# Fitting a nanobody to BolA, one side chain at a time

How can one binder hold a surface that is acidic on one side and oily on the other? The target, the DNA-binding transcriptional regulator BolA from Alphaproteobacteria, offered helical glutamates beside hydrophobic strand residues. Charges need water or polar partners, whereas hydrocarbon favors burial, and a nanobody had to accommodate both.

Target sequence: MSTKTQMEELLENAFSPIFMEVRDVSEAHAGHAGARPGEETHFEVDIISATFAGKSRVQSHRLIHEILQPLLRTTVHALALNVKSS

Starting nanobody: QVQLAESGGGLVQAGGSLRLSCAASGRSVNFYTMGWFRQAPGKERDFVAGINKNGSSTYYADSVKGRFTITRDNYKNTLYLQMDSLKPEDTAVYYCKGLVKDPSTGEFIDVWGQGTLVTVSS

Folding the sequences together gives this model.
Amino acid sequence: MSTKTQMEELLENAFSPIFMEVRDVSEAHAGHAGARPGEETHFEVDIISATFAGKSRVQSHRLIHEILQPLLRTTVHALALNVKSS
Amino acid sequence: QVQLAESGGGLVQAGGSLRLSCAASGRSVNFYTMGWFRQAPGKERDFVAGINKNGSSTYYADSVKGRFTITRDNYKNTLYLQMDSLKPEDTAVYYCKGLVKDPSTGEFIDVWGQGTLVTVSS
Repeated sequence: MSTKTQMEELLENAFSPIFMEVRDVSEAHAGHAGARPGEETHFEVDIISATFAGKSRVQSHRLIHEILQPLLRTTVHALALNVKSS
Repeated sequence: QVQLAESGGGLVQAGGSLRLSCAASGRSVNFYTMGWFRQAPGKERDFVAGINKNGSSTYYADSVKGRFTITRDNYKNTLYLQMDSLKPEDTAVYYCKGLVKDPSTGEFIDVWGQGTLVTVSS
């Protein structure tokens, strides 16, 4: 199971998103110190969920990082987020 | 393979209503997020409305909020867009999109319909 799919499963289970797009952008970062050829290390996430209603950007980002912690501790080195509430 | 097909487009006068349907065919799958997008001639494809897996949450582009309603029937595996108070600027090809897990690979993929034309005349 790819890192992208693992991320999508975690986000779906936690946030039941209205919209979710997870992009592996590791190729764009090839040659940087954190990049590893053939590995999914850099991600962008666009997500819309009612679960972020009433939360600050910082609070929403923290929730997502907590949910994605199993991947951030292992394979994912960089994560860019665009978060909206319903 | 799963496919999506839109229907219900057509010509309607400003102020009128249309209801779009988007039916799944092919292998039996459960869709996660689903949504409607539209593309006017010479423009980029724009988000219109989205809905989560169980239908409990929706999100609308500002340009259609209050006029359009997205719903889904998970028993029929069908997505709907009720379009009321239509304006000439709503003229576009409307596409549905659904997120599915490909049963052969286990990977998430986006499935797009081929589009249905909505023309709103003044």

All structures and binding effects described here were computed, not measured. Residues are numbered sequentially along each chain, without an antibody numbering scheme. Each mutant carried one swap and was compared with the current lead, initially the starting nanobody.

## p.Tyr59Phe

Tyr59, in the binder's CDR2 loop, rested against target Ile18, Ile48 and Ser86. With phenylalanine there, predicted affinity fell sharply. The mutant found no reliable docking position, suggesting that the hydroxyl mattered, although no hydrogen bond to the target explained why.

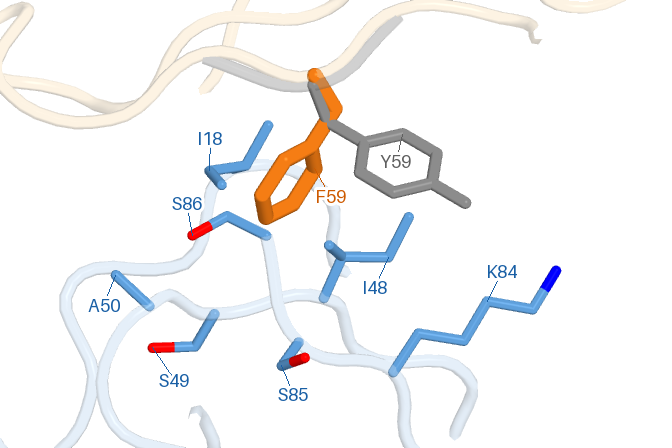
The p.Tyr59Phe mutant overlaid on the earlier pose near target Ile18, Ile48 and Ser86, with the old side chain gray, the new one orange and target residues blue. These views use one predicted model apiece and draw its polar contacts as dashes; some don't hold up in repeat predictions, and the text doesn't count them.

## p.Ile51Tyr

Binder Ile51, also in CDR2, only grazed target Ile18. The tyrosine mutant was predicted to bind far more weakly. It docked differently, and Tyr51 made no lasting target contact, so the larger ring may have disturbed the loop's support.

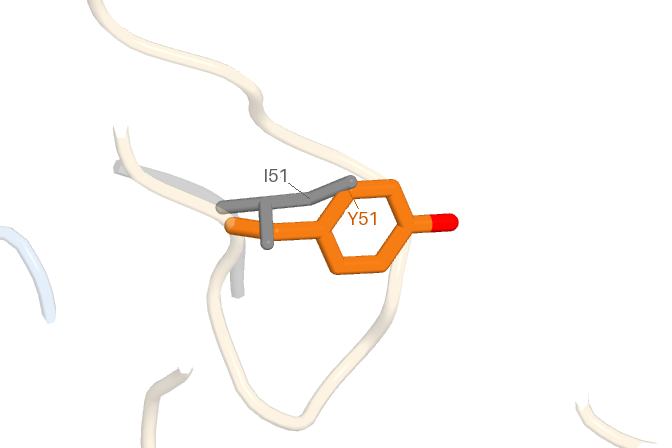
The p.Ile51Tyr swap, with the old binder overlaid on the new pose and no target residue near enough to draw.

## p.Glu107His

In CDR3, binder Glu107 hydrogen-bonded to target Thr5 and to both the side chain and backbone of Ser2. The modelled interface deteriorated badly with histidine. His107 merely brushed Thr5, and binder Lys101 stopped packing against target Glu9. The ring was probably a poor substitute for a flexible carboxylate that could accept several hydrogen bonds.

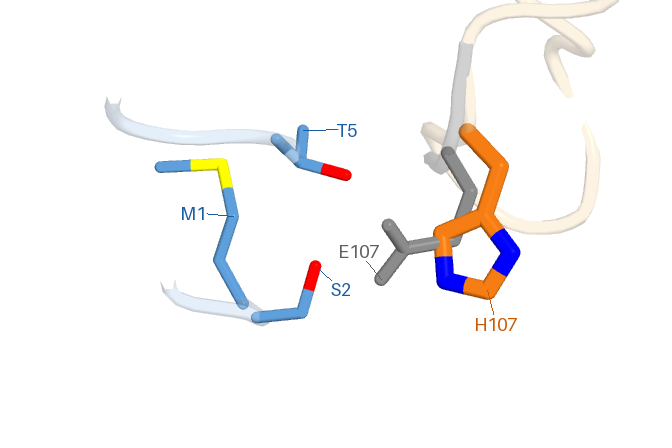
The p.Glu107His swap beside target Met1, Ser2 and Thr5.

## p.Thr33Asn

Binder Thr33, in CDR1, lay against target Pro17 and Ile18. Asparagine made the modelled interaction stronger, and this mutant became the current lead.

Asn33 kept only the Ile18 contact. Binder Lys101 also lost its packing on target Glu9, and Glu107 its bonds to target Ser2, so the contacts did not explain the gain. Perhaps removing threonine's branch near the backbone let the loop settle more comfortably.

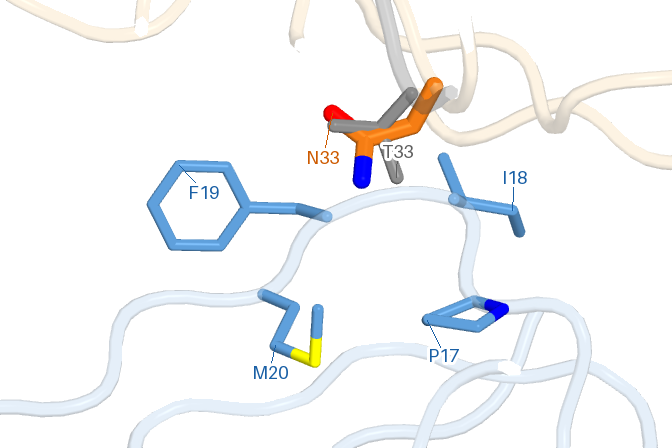
The p.Thr33Asn swap alongside target Pro17, Ile18, Phe19 and Met20.

## p.Tyr59Phe with Asn33 in place

In the current lead, binder Tyr59 touched target Ser85 as well as Ile18, Ile48 and Ser86. Predicted affinity fell when it became phenylalanine, though less steeply than before. Phe59 retained all those partners. The hydroxyl may have suited the polar, serine-lined edge of this patch better than a bare ring did.

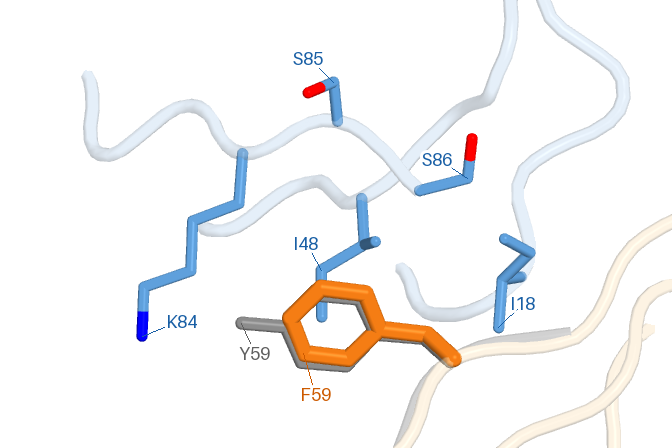
The p.Tyr59Phe swap among target Ile18, Ile48, Lys84, Ser85 and Ser86.

## p.Gly50Ser

Gly50, at the start of the binder's CDR2, made glancing contact with target Ile18. Adding a serine side chain left the modelled interaction much weaker. No dependable pose emerged, possibly because there was too little room for even a small polar group near that isoleucine.

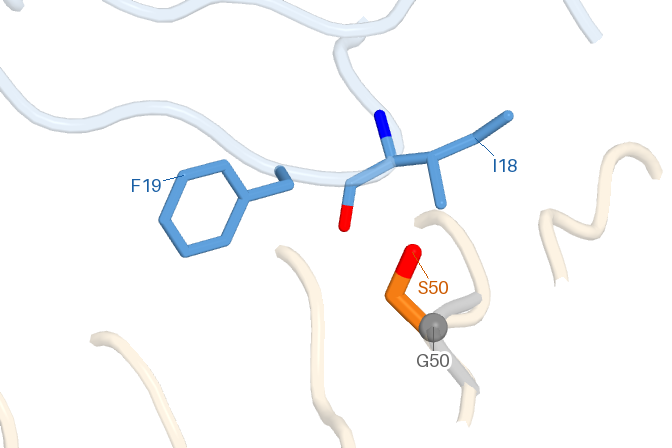
The p.Gly50Ser mutant superimposed on the earlier pose, with target Ile18 and Phe19.

## p.Phe108Trp

The binder's CDR3 laid Phe108 across Thr5, Glu8 and Glu9 of the target helix. Tryptophan brought a large fall in predicted affinity. It kept those contacts and reached Glu12, but binder Asn52 lost a hydrogen bond to target Ser16. The bigger ring may have gained its reach by straining the fit elsewhere.

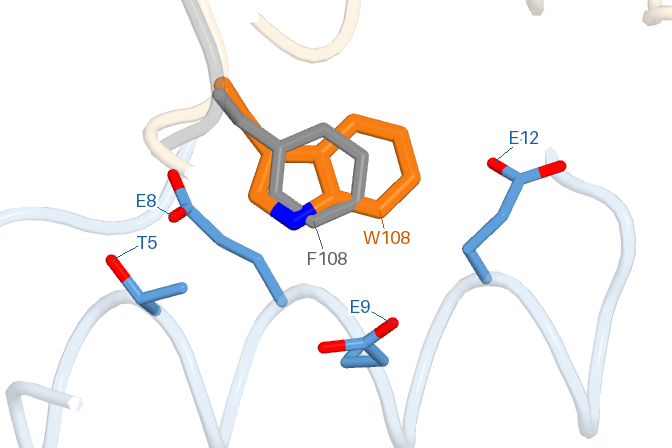
The p.Phe108Trp swap against target Thr5, Glu8, Glu9 and Glu12.

## p.Asn33Ser

Binder Asn33 sat against target Ile18. Changing it to serine left predicted affinity about the same, and asparagine stayed. Ser33 also touched Ile18, while binder Lys101 regained its packing on target Glu9. The amide thus seemed dispensable, consistent with the earlier gain coming from the removal of threonine's branch.

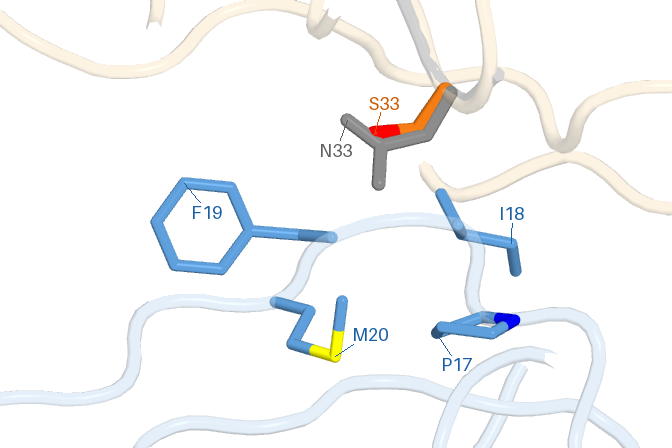
The p.Asn33Ser swap next to target Pro17, Ile18, Phe19 and Met20.

## p.Gly106Asn

Gly106, in the binder's CDR3, skimmed target Thr5. The modelled interface was essentially unchanged with asparagine, which was not carried forward. Asn106 lightly touched Met1 and Thr5, suggesting a peripheral position with spare room but little to grip.

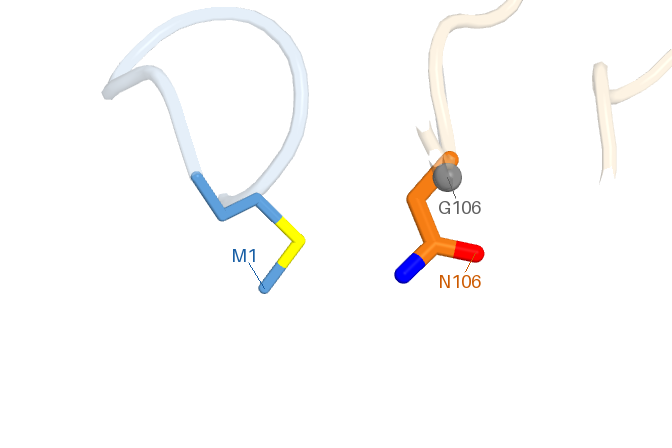
The p.Gly106Asn swap near target Met1.

## p.Tyr59Asn

This swap replaced the binder ring covering target Ile18, Ile48, Ser85 and Ser86 with a short amide. The mutant was predicted to bind much more weakly, and its placement was uncertain. Polarity alone apparently could not replace tyrosine. Together with the phenylalanine results, this pointed to a need for both ring and hydroxyl.

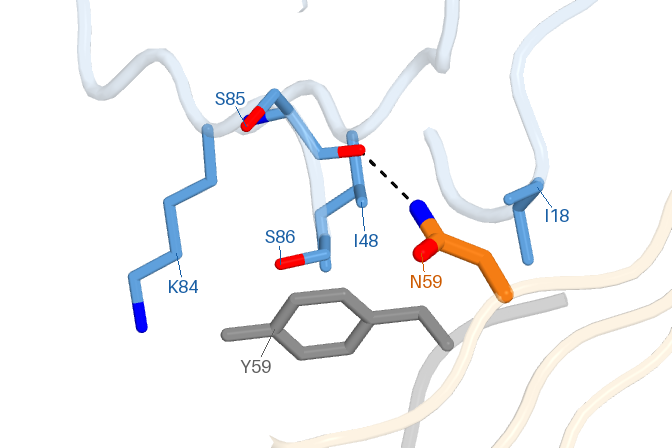
The p.Tyr59Asn swap with target Ile18, Ile48, Lys84, Ser85 and Ser86.

## p.Tyr32Leu

In CDR1, binder Tyr32 leaned on target Glu12. The leucine mutant was predicted to bind more tightly and took over as the current lead, retaining Asn33.

Leu32 touched the same glutamate, so no new partner accounted for the improvement. Glutamate has a hydrocarbon stem beneath its charge, and a compact aliphatic group may have fitted against it more easily than a broad ring.

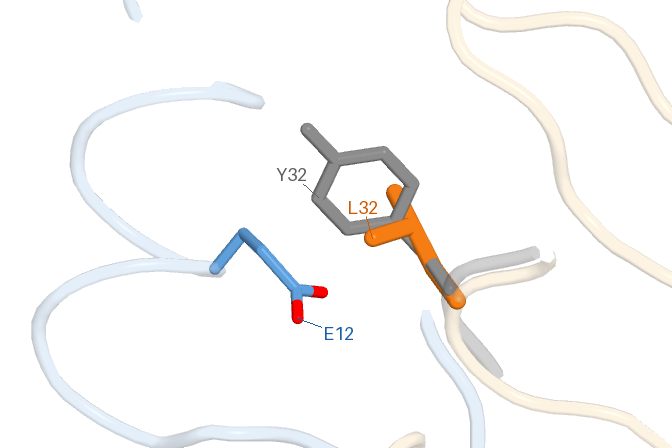
The p.Tyr32Leu swap beside target Glu12.

## p.Thr105Ser

Binder Thr105, in CDR3, had no persistent partner on the target. Serine made no appreciable difference to predicted affinity, so threonine remained. Ser105 was equally uninvolved, and the missing methyl group had probably contributed little.

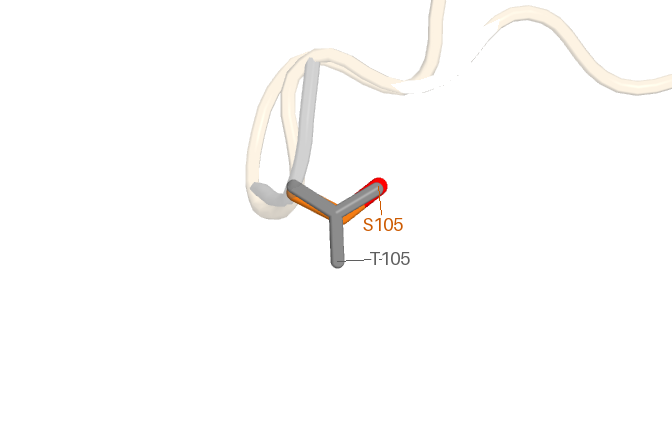
The p.Thr105Ser swap, with no target residue within drawing range.

## p.Asn30Arg

Asn30, in the binder's CDR1, likewise made no consistent target contact. With arginine, the modelled interface deteriorated severely. Arg30 found no partner either, while binder Asn52 lost both hydrogen bonds to target Ser16, and Tyr59 lost contact with target Ser85. The effect was presumably indirect, perhaps a change in how CDR1 supported the neighboring loop.

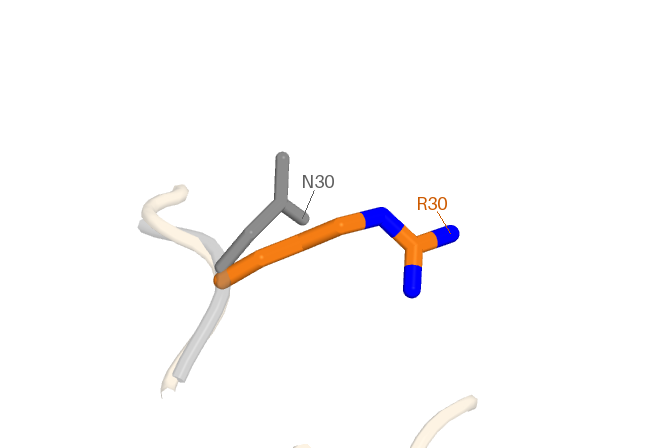
The p.Asn30Arg swap, with no target residue close enough to show.

## p.Phe108Trp with Leu32 and Asn33 in place

Binder Phe108 still covered target Thr5, Glu8 and Glu9 when tryptophan was tried in this background. The modelled interaction became far weaker, this time without a trustworthy pose. The repeated loss supported the idea that the double ring was too bulky for this spot.

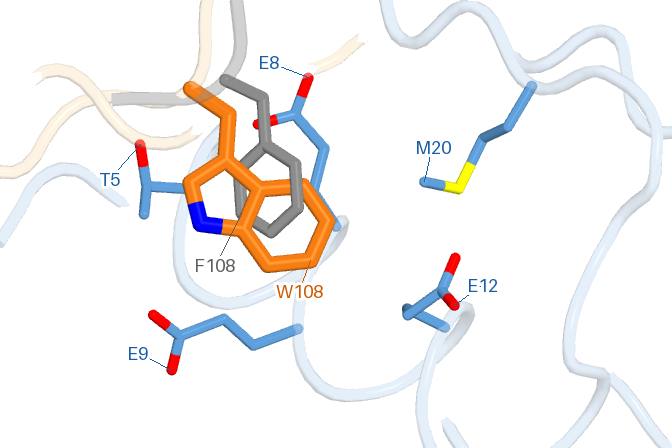
The p.Phe108Trp swap with target Thr5, Glu8, Glu9, Glu12 and Met20.

## p.Leu99Glu

Binder Leu99, in CDR3, lightly touched target Met20. Predicted affinity dropped steeply with glutamate, and no convincing complex formed in the model. A carboxylate was likely costly beside a nonpolar methionine, and the target's nearby Glu12 may have repelled it.

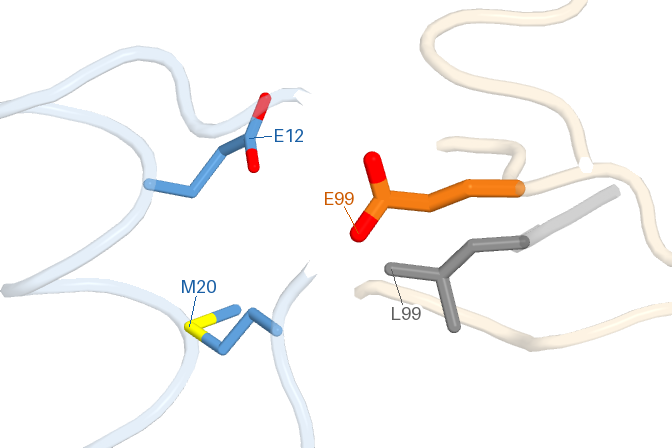
The p.Leu99Glu swap near target Glu12 and Met20.

## p.Phe108His

Here the binder's phenyl ring on target Thr5, Glu8 and Glu9 gave way to a smaller, polar one. The mutant was predicted to bind far more weakly.

His108 kept that packing, hydrogen-bonded to Glu8 and made a backbone hydrogen bond with Thr5. Binder Glu107 also touched target Met1 and recovered its bonds to Ser2. However, binder Asn33 lost contact with target Ile18, and Tyr59 with Ser85. New bonds at the helix apparently could not compensate for a poorer fit on the strands.

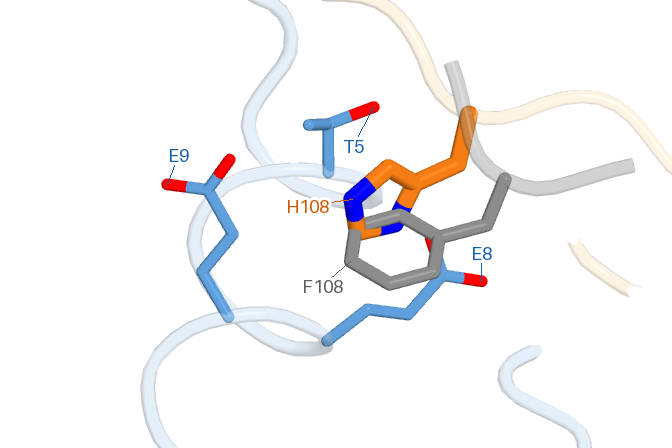
The p.Phe108His swap against target Thr5, Glu8 and Glu9.

## p.Lys53Leu

Lys53, in the binder's CDR2, just reached target Glu12. Leucine made the modelled interaction weaker. Its contact with Glu12 was similarly faint, so the loss may have reflected the removal of a positive charge near an acidic helix. Such attraction can act without a direct salt bridge.

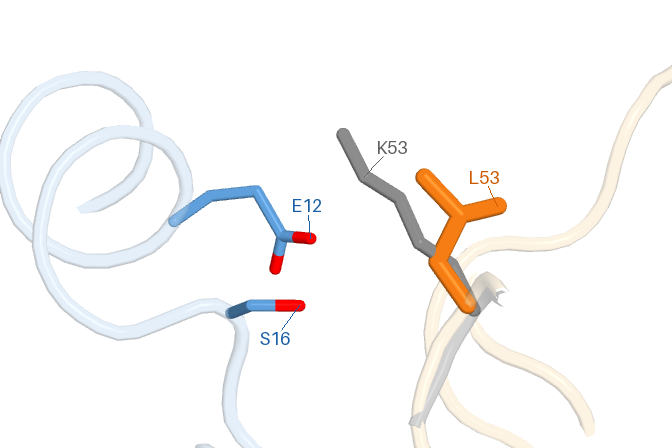
The p.Lys53Leu swap near target Glu12 and Ser16.

## p.Asn52Leu

Binder Asn52, in CDR2, hydrogen-bonded to the side chain and backbone of target Ser16 while resting on Ile18. Predicted affinity fell heavily with leucine.

Leu52 kept only the Ile18 contact, and the pose shifted. The binder's framework residues Phe37 and Phe47 met target Ile18, with Phe47 also reaching Ser86. Meanwhile, binder Leu32, Ser57 and Tyr59 came away from target Glu12, Ile18 and Ile48, respectively. The amide's hydrogen bonds had probably held the nanobody in register.

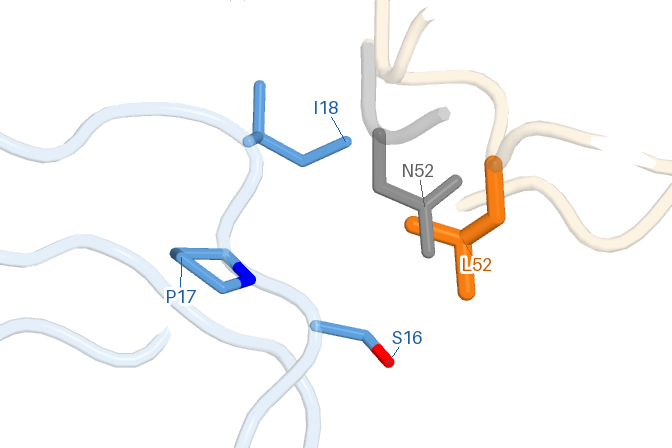
The p.Asn52Leu swap beside target Ser16, Pro17 and Ile18.

## p.Asn52Ile

Isoleucine was also tried in place of binder Asn52, the partner of target Ser16 and Ile18. The modelled interface deteriorated greatly, leaving no credible pose. Like leucine, isoleucine has no side-chain donor or acceptor, which reinforced the inference that this position needed hydrogen bonding as well as bulk.

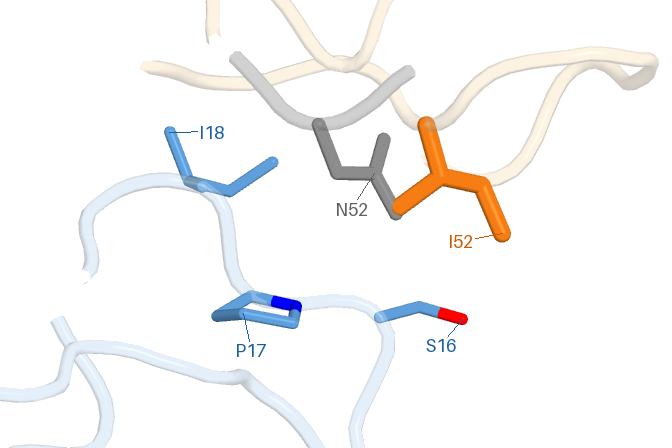
The p.Asn52Ile swap alongside target Ser16, Pro17 and Ile18.

## The final design

The best design overall was p.Tyr32Leu + p.Thr33Asn. It was predicted to bind more tightly than the starting nanobody, and its interface was modelled with confidence.

Final nanobody: QVQLAESGGGLVQAGGSLRLSCAASGRSVNFLNMGWFRQAPGKERDFVAGINKNGSSTYYADSVKGRFTITRDNYKNTLYLQMDSLKPEDTAVYYCKGLVKDPSTGEFIDVWGQGTLVTVSS

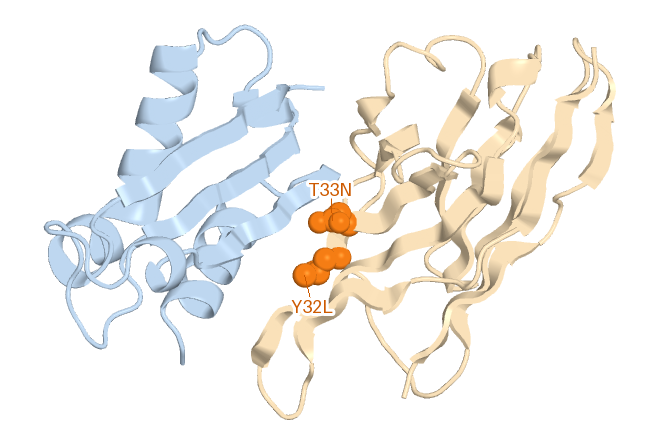
The whole final complex, with the target pale blue, the binder pale orange and the side chains changed from the start as orange spheres.

## What this BolA surface wants

Along the target's loop and strands, the predictions favored an amide at binder position 52 to hydrogen-bond with Ser16, and tyrosine at 59 to cover Ile18, Ile48, Ser85 and Ser86. Target Ile18 was the hub, also contacted by binder Ser57 and by position 33, where asparagine or serine was preferred. Framework Phe37 rested on target Phe19, although neither it nor Ser57 was varied.

Along the helix, the models favored phenylalanine at binder position 108 over target Thr5, Glu8 and Glu9, and leucine at 32 against Glu12. They also supported keeping Lys53 near that glutamate and Glu107 rather than histidine. Binder Lys101, never swapped, formed a salt bridge with target Glu9.

The predictions argued against added bulk at binder positions 30, 50 and 51, aliphatic replacements at 52, negative charge at 99, and a larger or more polar ring at 108. Positions 105 and 106 tolerated modest changes. Overall, they favored a close fit across helix and strands together, and extra contacts on one side did not pay for losses on the other.